# A nanobody against a hemerythrin-like domain: mutations across the interface

The target is a hemerythrin-like domain-containing protein from Gammaproteobacteria, and the binder is a nanobody. Residues are numbered sequentially along each chain as shown.

Target sequence: MMEEYDWLFHEHSIQEEMLEDCNEAANLLLWDECKETFNIMITMMKTHMALEEEVIYPAYERHPDLPQDPVKALRLEHDHLVQRFSDLYQILKKRNSEHLVSAIKLAILDLNHHHDKEEDFFPPMAGHLLLP

Starting nanobody sequence: DVQLQASGGGSVQAGGSLRLSCVASQNIDSFVLMGWYRQVPGSQRERVALIGRSRAYYAGSVEGRFTISRDNAKNSIYLQMNNLKPEDSAVYYCRAQNSNIYWGQGTQVTVSS

In silico complex, binder last:
Amino acid sequence: MMEEYDWLFHEHSIQEEMLEDCNEAANLLLWDECKETFNIMITMMKTHMALEEEVIYPAYERHPDLPQDPVKALRLEHDHLVQRFSDLYQILKKRNSEHLVSAIKLAILDLNHHHDKEEDFFPPMAGHLLLP
Amino acid sequence: DVQLQASGGGSVQAGGSLRLSCVASQNIDSFVLMGWYRQVPGSQRERVALIGRSRAYYAGSVEGRFTISRDNAKNSIYLQMNNLKPEDSAVYYCRAQNSNIYWGQGTQVTVSS
């Protein structure tokens, strides 16, 4: 339980920092490094989201007396983030530094907002939901 | 778990040279970006140099004077600092990124007029 929270929030921080590294690499025209960092980050993000959708969110959803709309919104945000990053990859392939840097900045805001919601939501709830 | 050990700092007169070393506790082949950052007390860390797998980038304030290099056989990166100026005085940190992000402990560089 405590390790899962530390791990989840740590992974959020790493995803955010790697997206910033992508932005830096794009701004500096380090395209191979940008692409490699992006691919690592998206793989980590998808794996992280799968854990949330298969384990974390269901543990909450099994309690019908708890509000369900917040978790429904979080699931929808996962779909939107996957699409956002797919679009970013198409921009990255064009190697237009100014366009990619602008698009990454917007994605950083979306990712941070999503992570903030999860970090606010999970500690009060998951202490009882994830304990063995 | 990766540890980065930075060394090579010290005191030097303006116009002098120093070479910083950063040794990783594992093969650095997995790192996409490695680099050197510096920090003066009361300021944010600033990027000095980055090195990818084959290419390097430098902050404008150090371009032409500093050279970053990567030696995978020694699990190390280096920063050769030539023609040092008092404004180069700072604590220098190495950073490495793969599926995680690692920082070394700093090494102090002091350049006197």

Every structure and every statement about binding here comes from computation, not from a measurement.

## CDR1 and CDR2 around Glu33 and Glu36

The first mutant combines Val32 to Ser, Arg53 to Asn and Arg55 to Asp, and it is predicted to bind far less strongly than the starting design. In that design, binder Val32 lies against target Glu33 and Glu36. Arg53 pairs its charge with Glu36 while its backbone hydrogen-bonds to Glu33, and the Arg55 side chain hydrogen-bonds to the backbone of Leu29 and rests on Leu30. The mutant has no reliable modelled placement. Losing two positive charges near an acidic surface may contribute, but the three mutations cannot be separated. The starting design remains the best design so far.

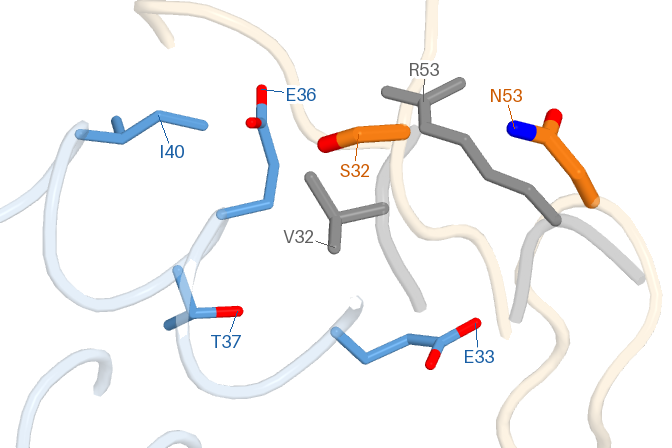
Val32 to Ser and Arg53 to Asn on the binder, with the old side chains in gray, the new ones in orange and target residues Glu33, Glu36, Thr37 and Ile40 in blue. The close-ups each come from a single predicted structure, whose polar contacts are dashed; the description keeps to bonds found in a majority of the models.

The second mutant carries Arg53 to Ser alone, and its predicted outcome is a large loss of affinity. The contacts at stake are the salt bridge to target Glu36 and the backbone hydrogen bond to Glu33. Serine is short and uncharged, so it cannot replace the salt bridge, which is a likely reason for the loss. With no other mutation present, the effect belongs to this position. The starting design is kept.

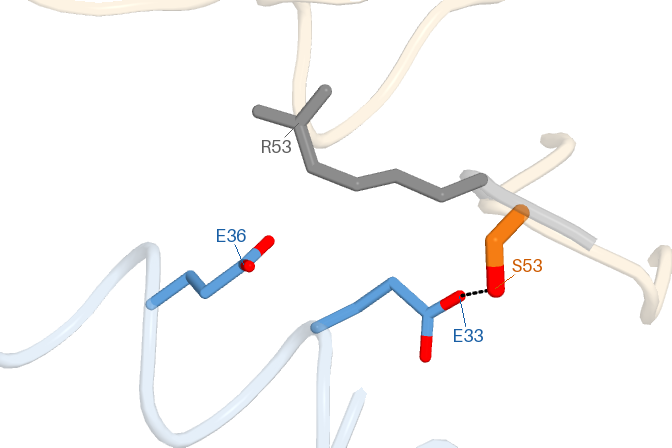
Arg53 to Ser on the binder, beside target Glu33 and Glu36.

The next mutant joins Leu50 to Phe with Gly52 to Pro, a pair that basically pushes predicted binding downward. Before the change, both residues make only marginal contact: Leu50 with target Glu24 and Leu28, Gly52 with Glu33. Afterwards neither has a dependable modelled position. Both replacements are bulkier, and proline is also more rigid, so the loop may fit less well. Neither mutation is carried forward.

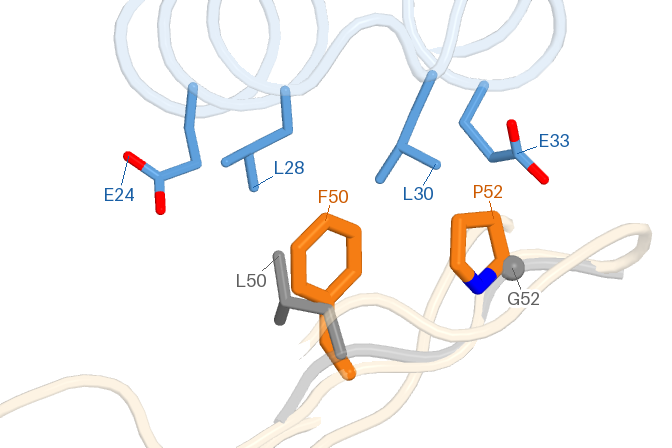
Leu50 to Phe and Gly52 to Pro, with the mutant laid onto the earlier design's pose, near target Glu24, Leu28, Leu30 and Glu33.

Val32 to Ile in CDR1 and Ser99 to Tyr in CDR3 are tested together, and this mutant is predicted to bind far less strongly. Val32 sits on target Glu33 and Glu36, while Ser99 only grazes Ile14, Met18, Ile40 and Met44. Isoleucine adds little bulk and tyrosine a great deal, so crowding at position 99 is the more obvious suspicion, though the pair does not prove it. The starting design stays in place.

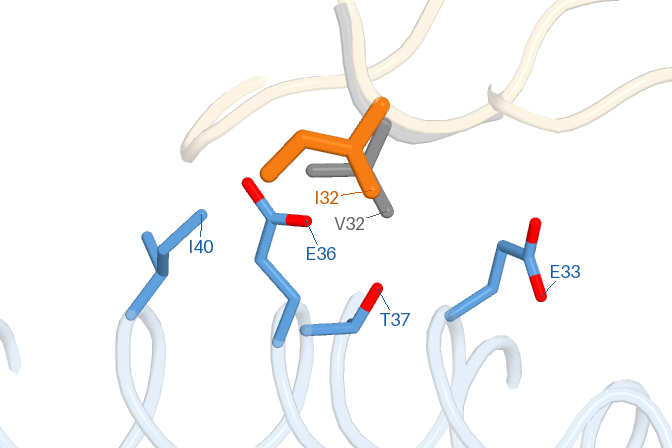
Val32 to Ile, with the mutant laid onto the earlier design's pose, near target Glu33, Glu36, Thr37 and Ile40.

## CDR2 from Leu28 to Glu36

For Ile28 to Val with Tyr57 to Lys, the predicted outcome is no real change in affinity. Position 28 has no steady target contact in either version. Tyr57 rests on target Leu28; Lys57 does so too, and adds contact and a salt bridge with Glu24. Arg53 also gains contact with Glu33. These additions bring no predicted benefit, and the contacts do not show what offsets them. The mutations are not adopted.

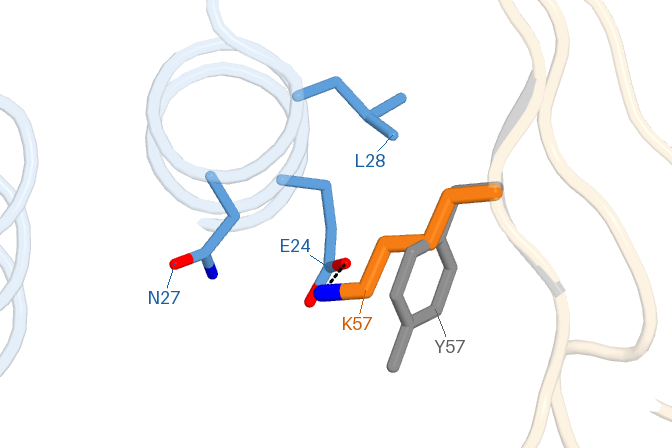
Tyr57 to Lys, with the old binder laid onto the new pose, near target Glu24, Asn27 and Leu28.

Arg53 to Leu and Ser99 to Ile come next, and together they basically push predicted binding sharply downward. Leucine has length but no charge, so it cannot keep the salt bridge to target Glu36. That probably matters, since Arg53 to Ser alone is also predicted to be very costly. The share due to Ile99, at a lightly touching position, is unknown. The best design so far does not change.

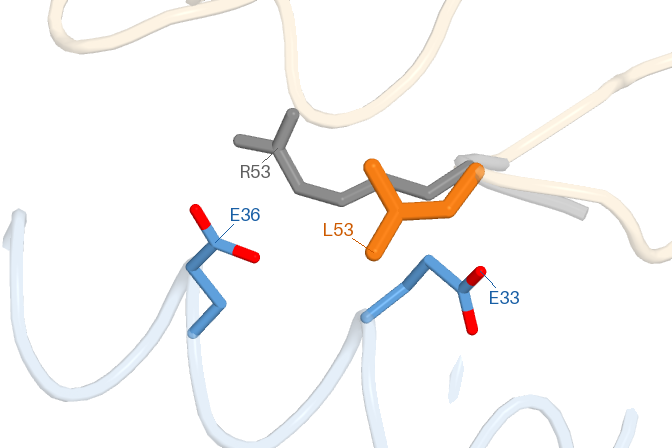
Arg53 to Leu, with the mutant laid onto the earlier design's pose, near target Glu33 and Glu36.

The mutant with Gly52 to Arg, Arg55 to Ile and Tyr57 to Ile is predicted to bind far less strongly. It puts a large side chain where glycine grazes target Glu33, and it removes the side chain that hydrogen-bonds to the Leu29 backbone. It also replaces the tyrosine on Leu28. Isoleucine cannot make the hydrogen bond of Arg55, one plausible source of the loss among three. None of these mutations is retained.

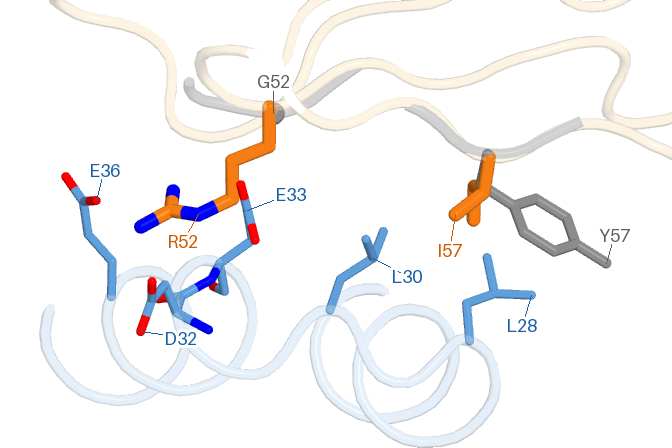
Tyr57 to Ile and Gly52 to Arg, with the mutant laid onto the earlier design's pose, near target Leu28, Leu30, Asp32, Glu33 and Glu36.

Ser54 to Asn, Arg55 to Ala and Tyr57 to Phe form the following mutant, whose predicted outcome is a large loss of affinity. Ser54 makes only slight contact with target Glu33, and phenylalanine keeps the aromatic ring of Tyr57. Alanine, however, is too short and nonpolar to replace the hydrogen bond and the Leu30 contact of Arg55. This may be the main cost, but no single mutation is isolated. The starting design is still the reference.

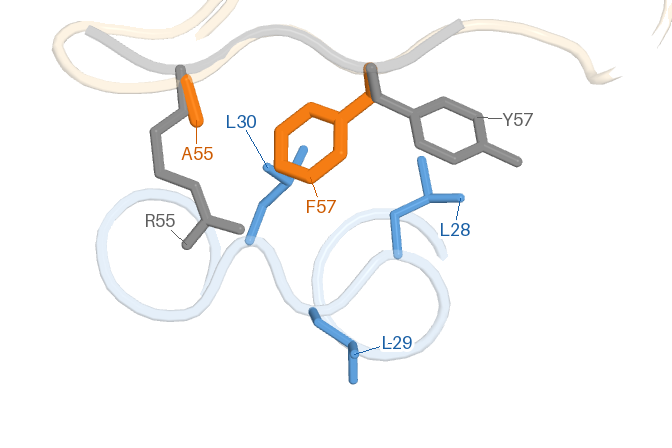
Tyr57 to Phe and Arg55 to Ala, with the mutant laid onto the earlier design's pose, near target Leu28, Leu29 and Leu30.

Tyr57 to Ser is then tested alone, and it basically pushes predicted binding upward. Both side chains rest on target Leu28, so the contacts do not explain the gain. They do suggest that a large aromatic side chain is not needed here. Ser57 is carried forward in a new best design so far.

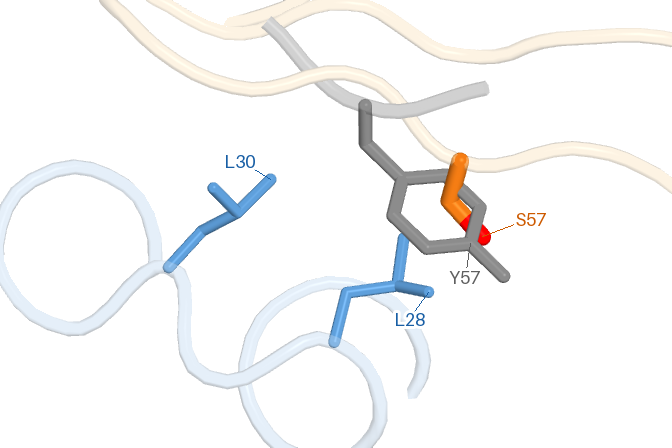
Tyr57 to Ser, near target Leu28 and Leu30.

Starting from that design, Asp29 to Ser is paired with Ser57 to Lys, and this mutant is predicted to bind less strongly. Position 29 has no steady target contact before or after. Lys57 still rests on target Leu28, but this time no salt bridge with Glu24 appears. A positive charge nearby is thus no guarantee of a useful pairing. The design with Ser57 and the original Asp29 is kept.

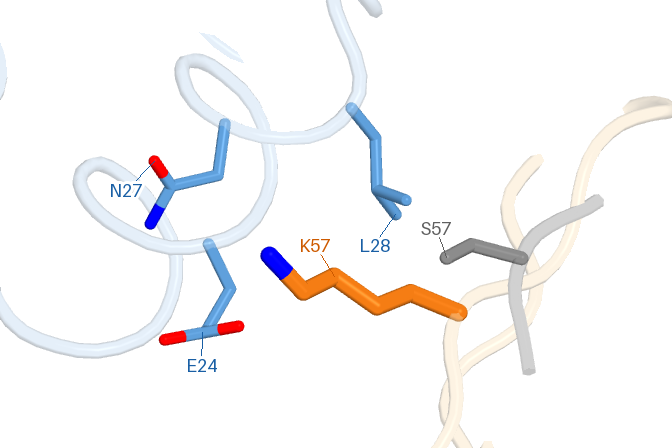
Ser57 to Lys, near target Glu24, Asn27 and Leu28.

## CDR2 and CDR3 across the helices

For Leu50 to Asp with Ile101 to Phe, the predicted outcome is a large loss of affinity. Leu50 now rests on target Leu28, and Ile101 lies against Ile14 and Glu17. Aspartate would put a negative charge in a nonpolar contact close to acidic Glu24, a plausible cause of the loss. The effect of Phe101 cannot be judged separately. Neither mutation is kept.

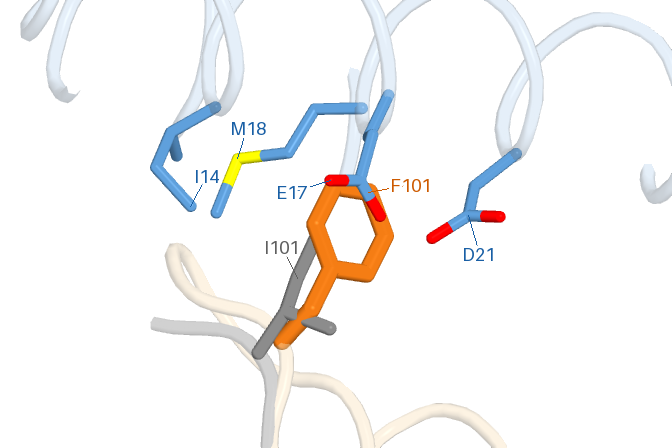
Ile101 to Phe, with the mutant laid onto the earlier design's pose, near target Ile14, Glu17, Met18 and Asp21.

Asp29 to Ser, Asn98 to Phe and Ile101 to Tyr are introduced together, and they basically push predicted binding upward. Tyr101 keeps the contacts with target Ile14 and Glu17 and adds Met18. Its side chain also hydrogen-bonds to the backbone of Glu17 and Met18 and to Asp21. Tyrosine offers both an aromatic ring and a polar group, which suits this mixed surface. Ser29 has no steady contact and Phe98 only brushes Ile40. Elsewhere, Leu50 gains contact with Glu24, Arg53 with Glu33, and Arg55 a hydrogen bond to the Leu28 backbone. Tyr101 is the likeliest contributor, but the gain belongs to the set, and all three mutations are carried forward.

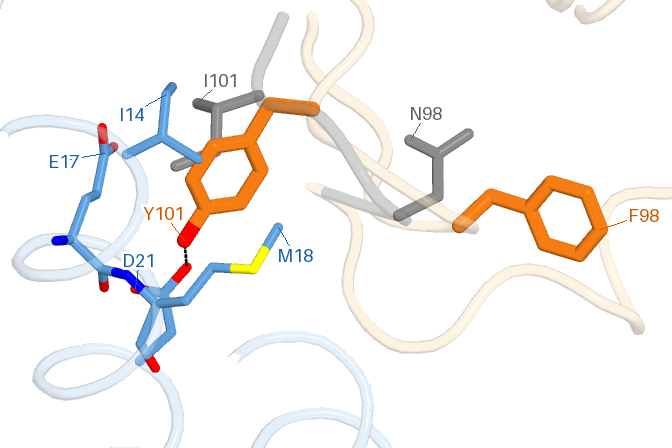
Ile101 to Tyr and Asn98 to Phe, near target Ile14, Glu17, Met18 and Asp21.

The mutant with Gly52 to Trp and Arg53 to His is predicted to bind far less strongly. Gly52 barely meets target Leu30 and Glu33, leaving a doubtful fit for a side chain as large as tryptophan. Histidine is shorter than arginine and often uncharged, so it is a weaker partner for Glu36. Either change could contribute. The best design so far is unaltered.

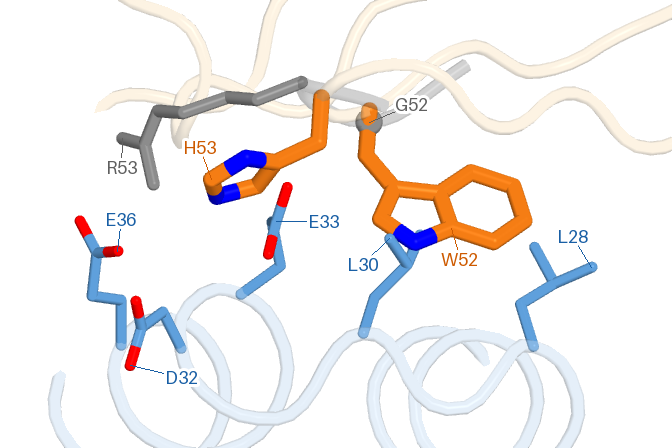
Arg53 to His and Gly52 to Trp, with the mutant laid onto the earlier design's pose, near target Leu28, Leu30, Asp32, Glu33 and Glu36.

With Leu50 to Phe, Arg95 to Lys and Tyr101 to Thr, the predicted outcome is a large loss of affinity. Arg95 forms salt bridges with target Glu17 and Asp21, beside the Tyr101 contacts. Lysine keeps the positive charge, but threonine lacks the aromatic ring and the reach of tyrosine, which may account for part of the loss. The three effects remain entangled, and none of the mutations is adopted.

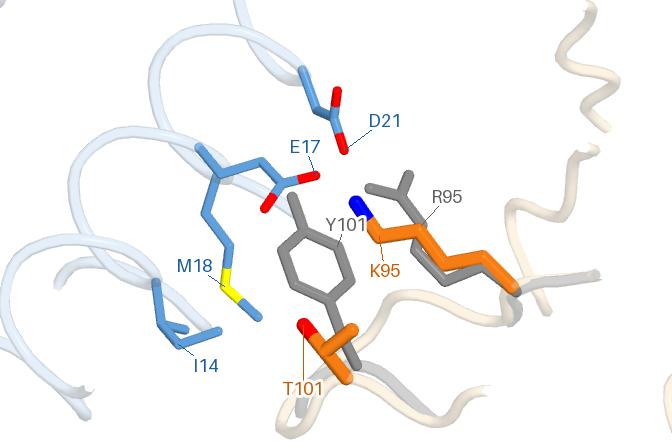
Tyr101 to Thr and Arg95 to Lys, with the mutant laid onto the earlier design's pose, near target Ile14, Glu17, Met18 and Asp21.

## CDR3 near Thr37 and Ile40

Gln97 to Leu and Ser99 to Asn, taken together, basically push predicted binding upward. Gln97 touches target Thr37 and hydrogen-bonds to it. Leu97 gives up that bond but lies against both Thr37 and Ile40. Nonpolar contact with Ile40 may outweigh the lost bond, while Asn99 still only grazes Ile40. Both mutations are carried forward, although their effects are not separated.

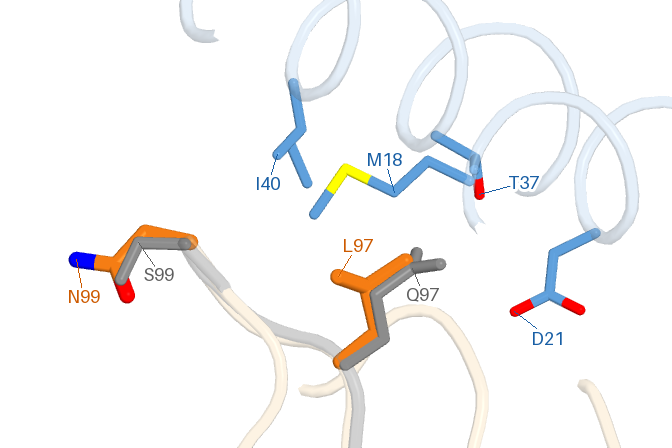
Gln97 to Leu and Ser99 to Asn, near target Met18, Asp21, Thr37 and Ile40.

The mutant with Ala56 to Leu, Ser57 to Ala and Asn99 to Val is predicted to bind far less strongly. In the best design so far, Ser57 hydrogen-bonds to target Glu24 and touches Leu28. Alanine cannot make that side-chain bond, which may explain some of the loss. Larger Leu56 and nonpolar Val99 are equally untested alone. All three mutations are set aside.

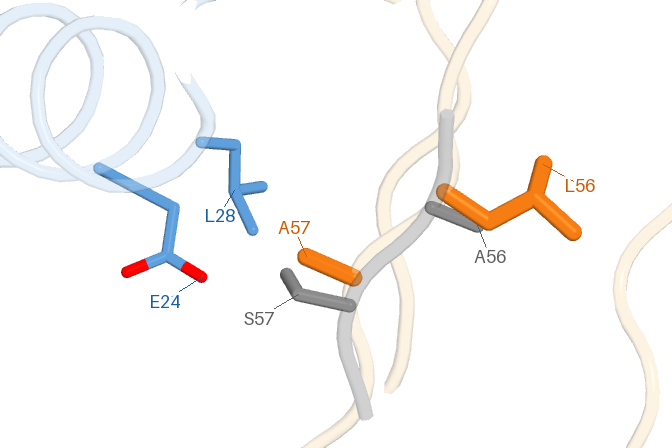
Ser57 to Ala and Ala56 to Leu, near target Glu24 and Leu28.

For Leu97 to Met with Tyr101 to Ile, the predicted outcome is a loss of affinity. Met97 touches target Met18 and Thr37 but no longer Ile40. Ile101 still meets Ile14, Glu17 and Met18, yet has no polar group to replace tyrosine's hydrogen bonds, a likely part of the cost. Arg53 also loses its contact with Glu33. Neither mutation is kept.

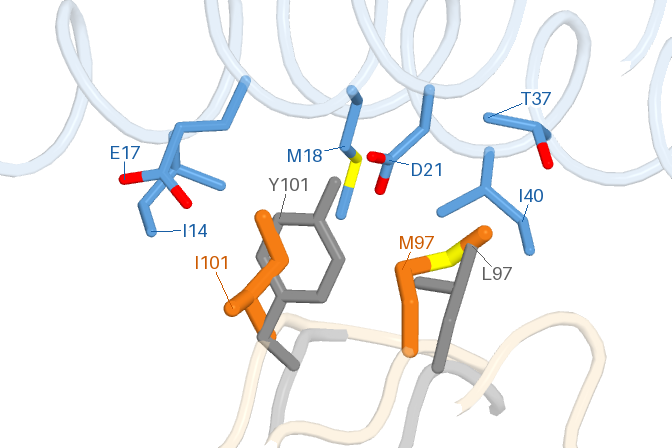
Tyr101 to Ile and Leu97 to Met, near target Ile14, Glu17, Met18, Asp21, Thr37 and Ile40.

The overall best is therefore the design with Ser29, Ser57, Leu97, Phe98, Asn99 and Tyr101, predicted to bind far more strongly than the starting design.

Final nanobody sequence: DVQLQASGGGSVQAGGSLRLSCVASQNISSFVLMGWYRQVPGSQRERVALIGRSRASYAGSVEGRFTISRDNAKNSIYLQMNNLKPEDSAVYYCRALFNNYYWGQGTQVTVSS

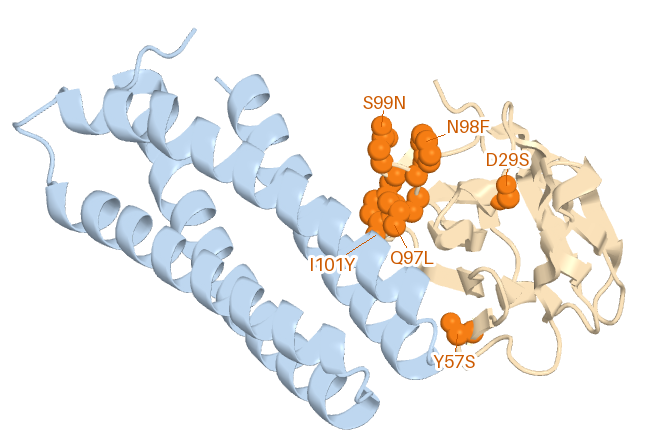
The whole final complex, with the target in pale blue, the binder in pale orange and the side chains that differ from the start as orange spheres.

## What this target wants from a binder

The predictions favor positive charge facing the target's acidic helices. Arg53 is the clearest case: serine alone is predicted to be very costly, and every mutant with asparagine, leucine or histidine there is also predicted to do far worse. Arg55, Arg95 and Arg47 fit the same pattern through their contacts, but the first two are changed only in combinations and Arg47 is never changed.

At position 101, the predictions favor a side chain that is both aromatic and polar. Tyrosine arrives in an improved set, while mutants with phenylalanine, threonine or isoleucine do worse, always alongside other mutations. Position 97 appears to suit leucine against Thr37 and Ile40, and position 57 suits small, polar serine. Lysine at 57 brings no predicted gain.

Val32 and Leu50 are best left as they are on present evidence, as is Gly52, where proline, arginine and tryptophan all appear in mutants with weaker predicted binding. Also worth avoiding are acidic residues at positions 50 and 55, and bulky or nonpolar ones at 99, though these warnings rest on combined mutations.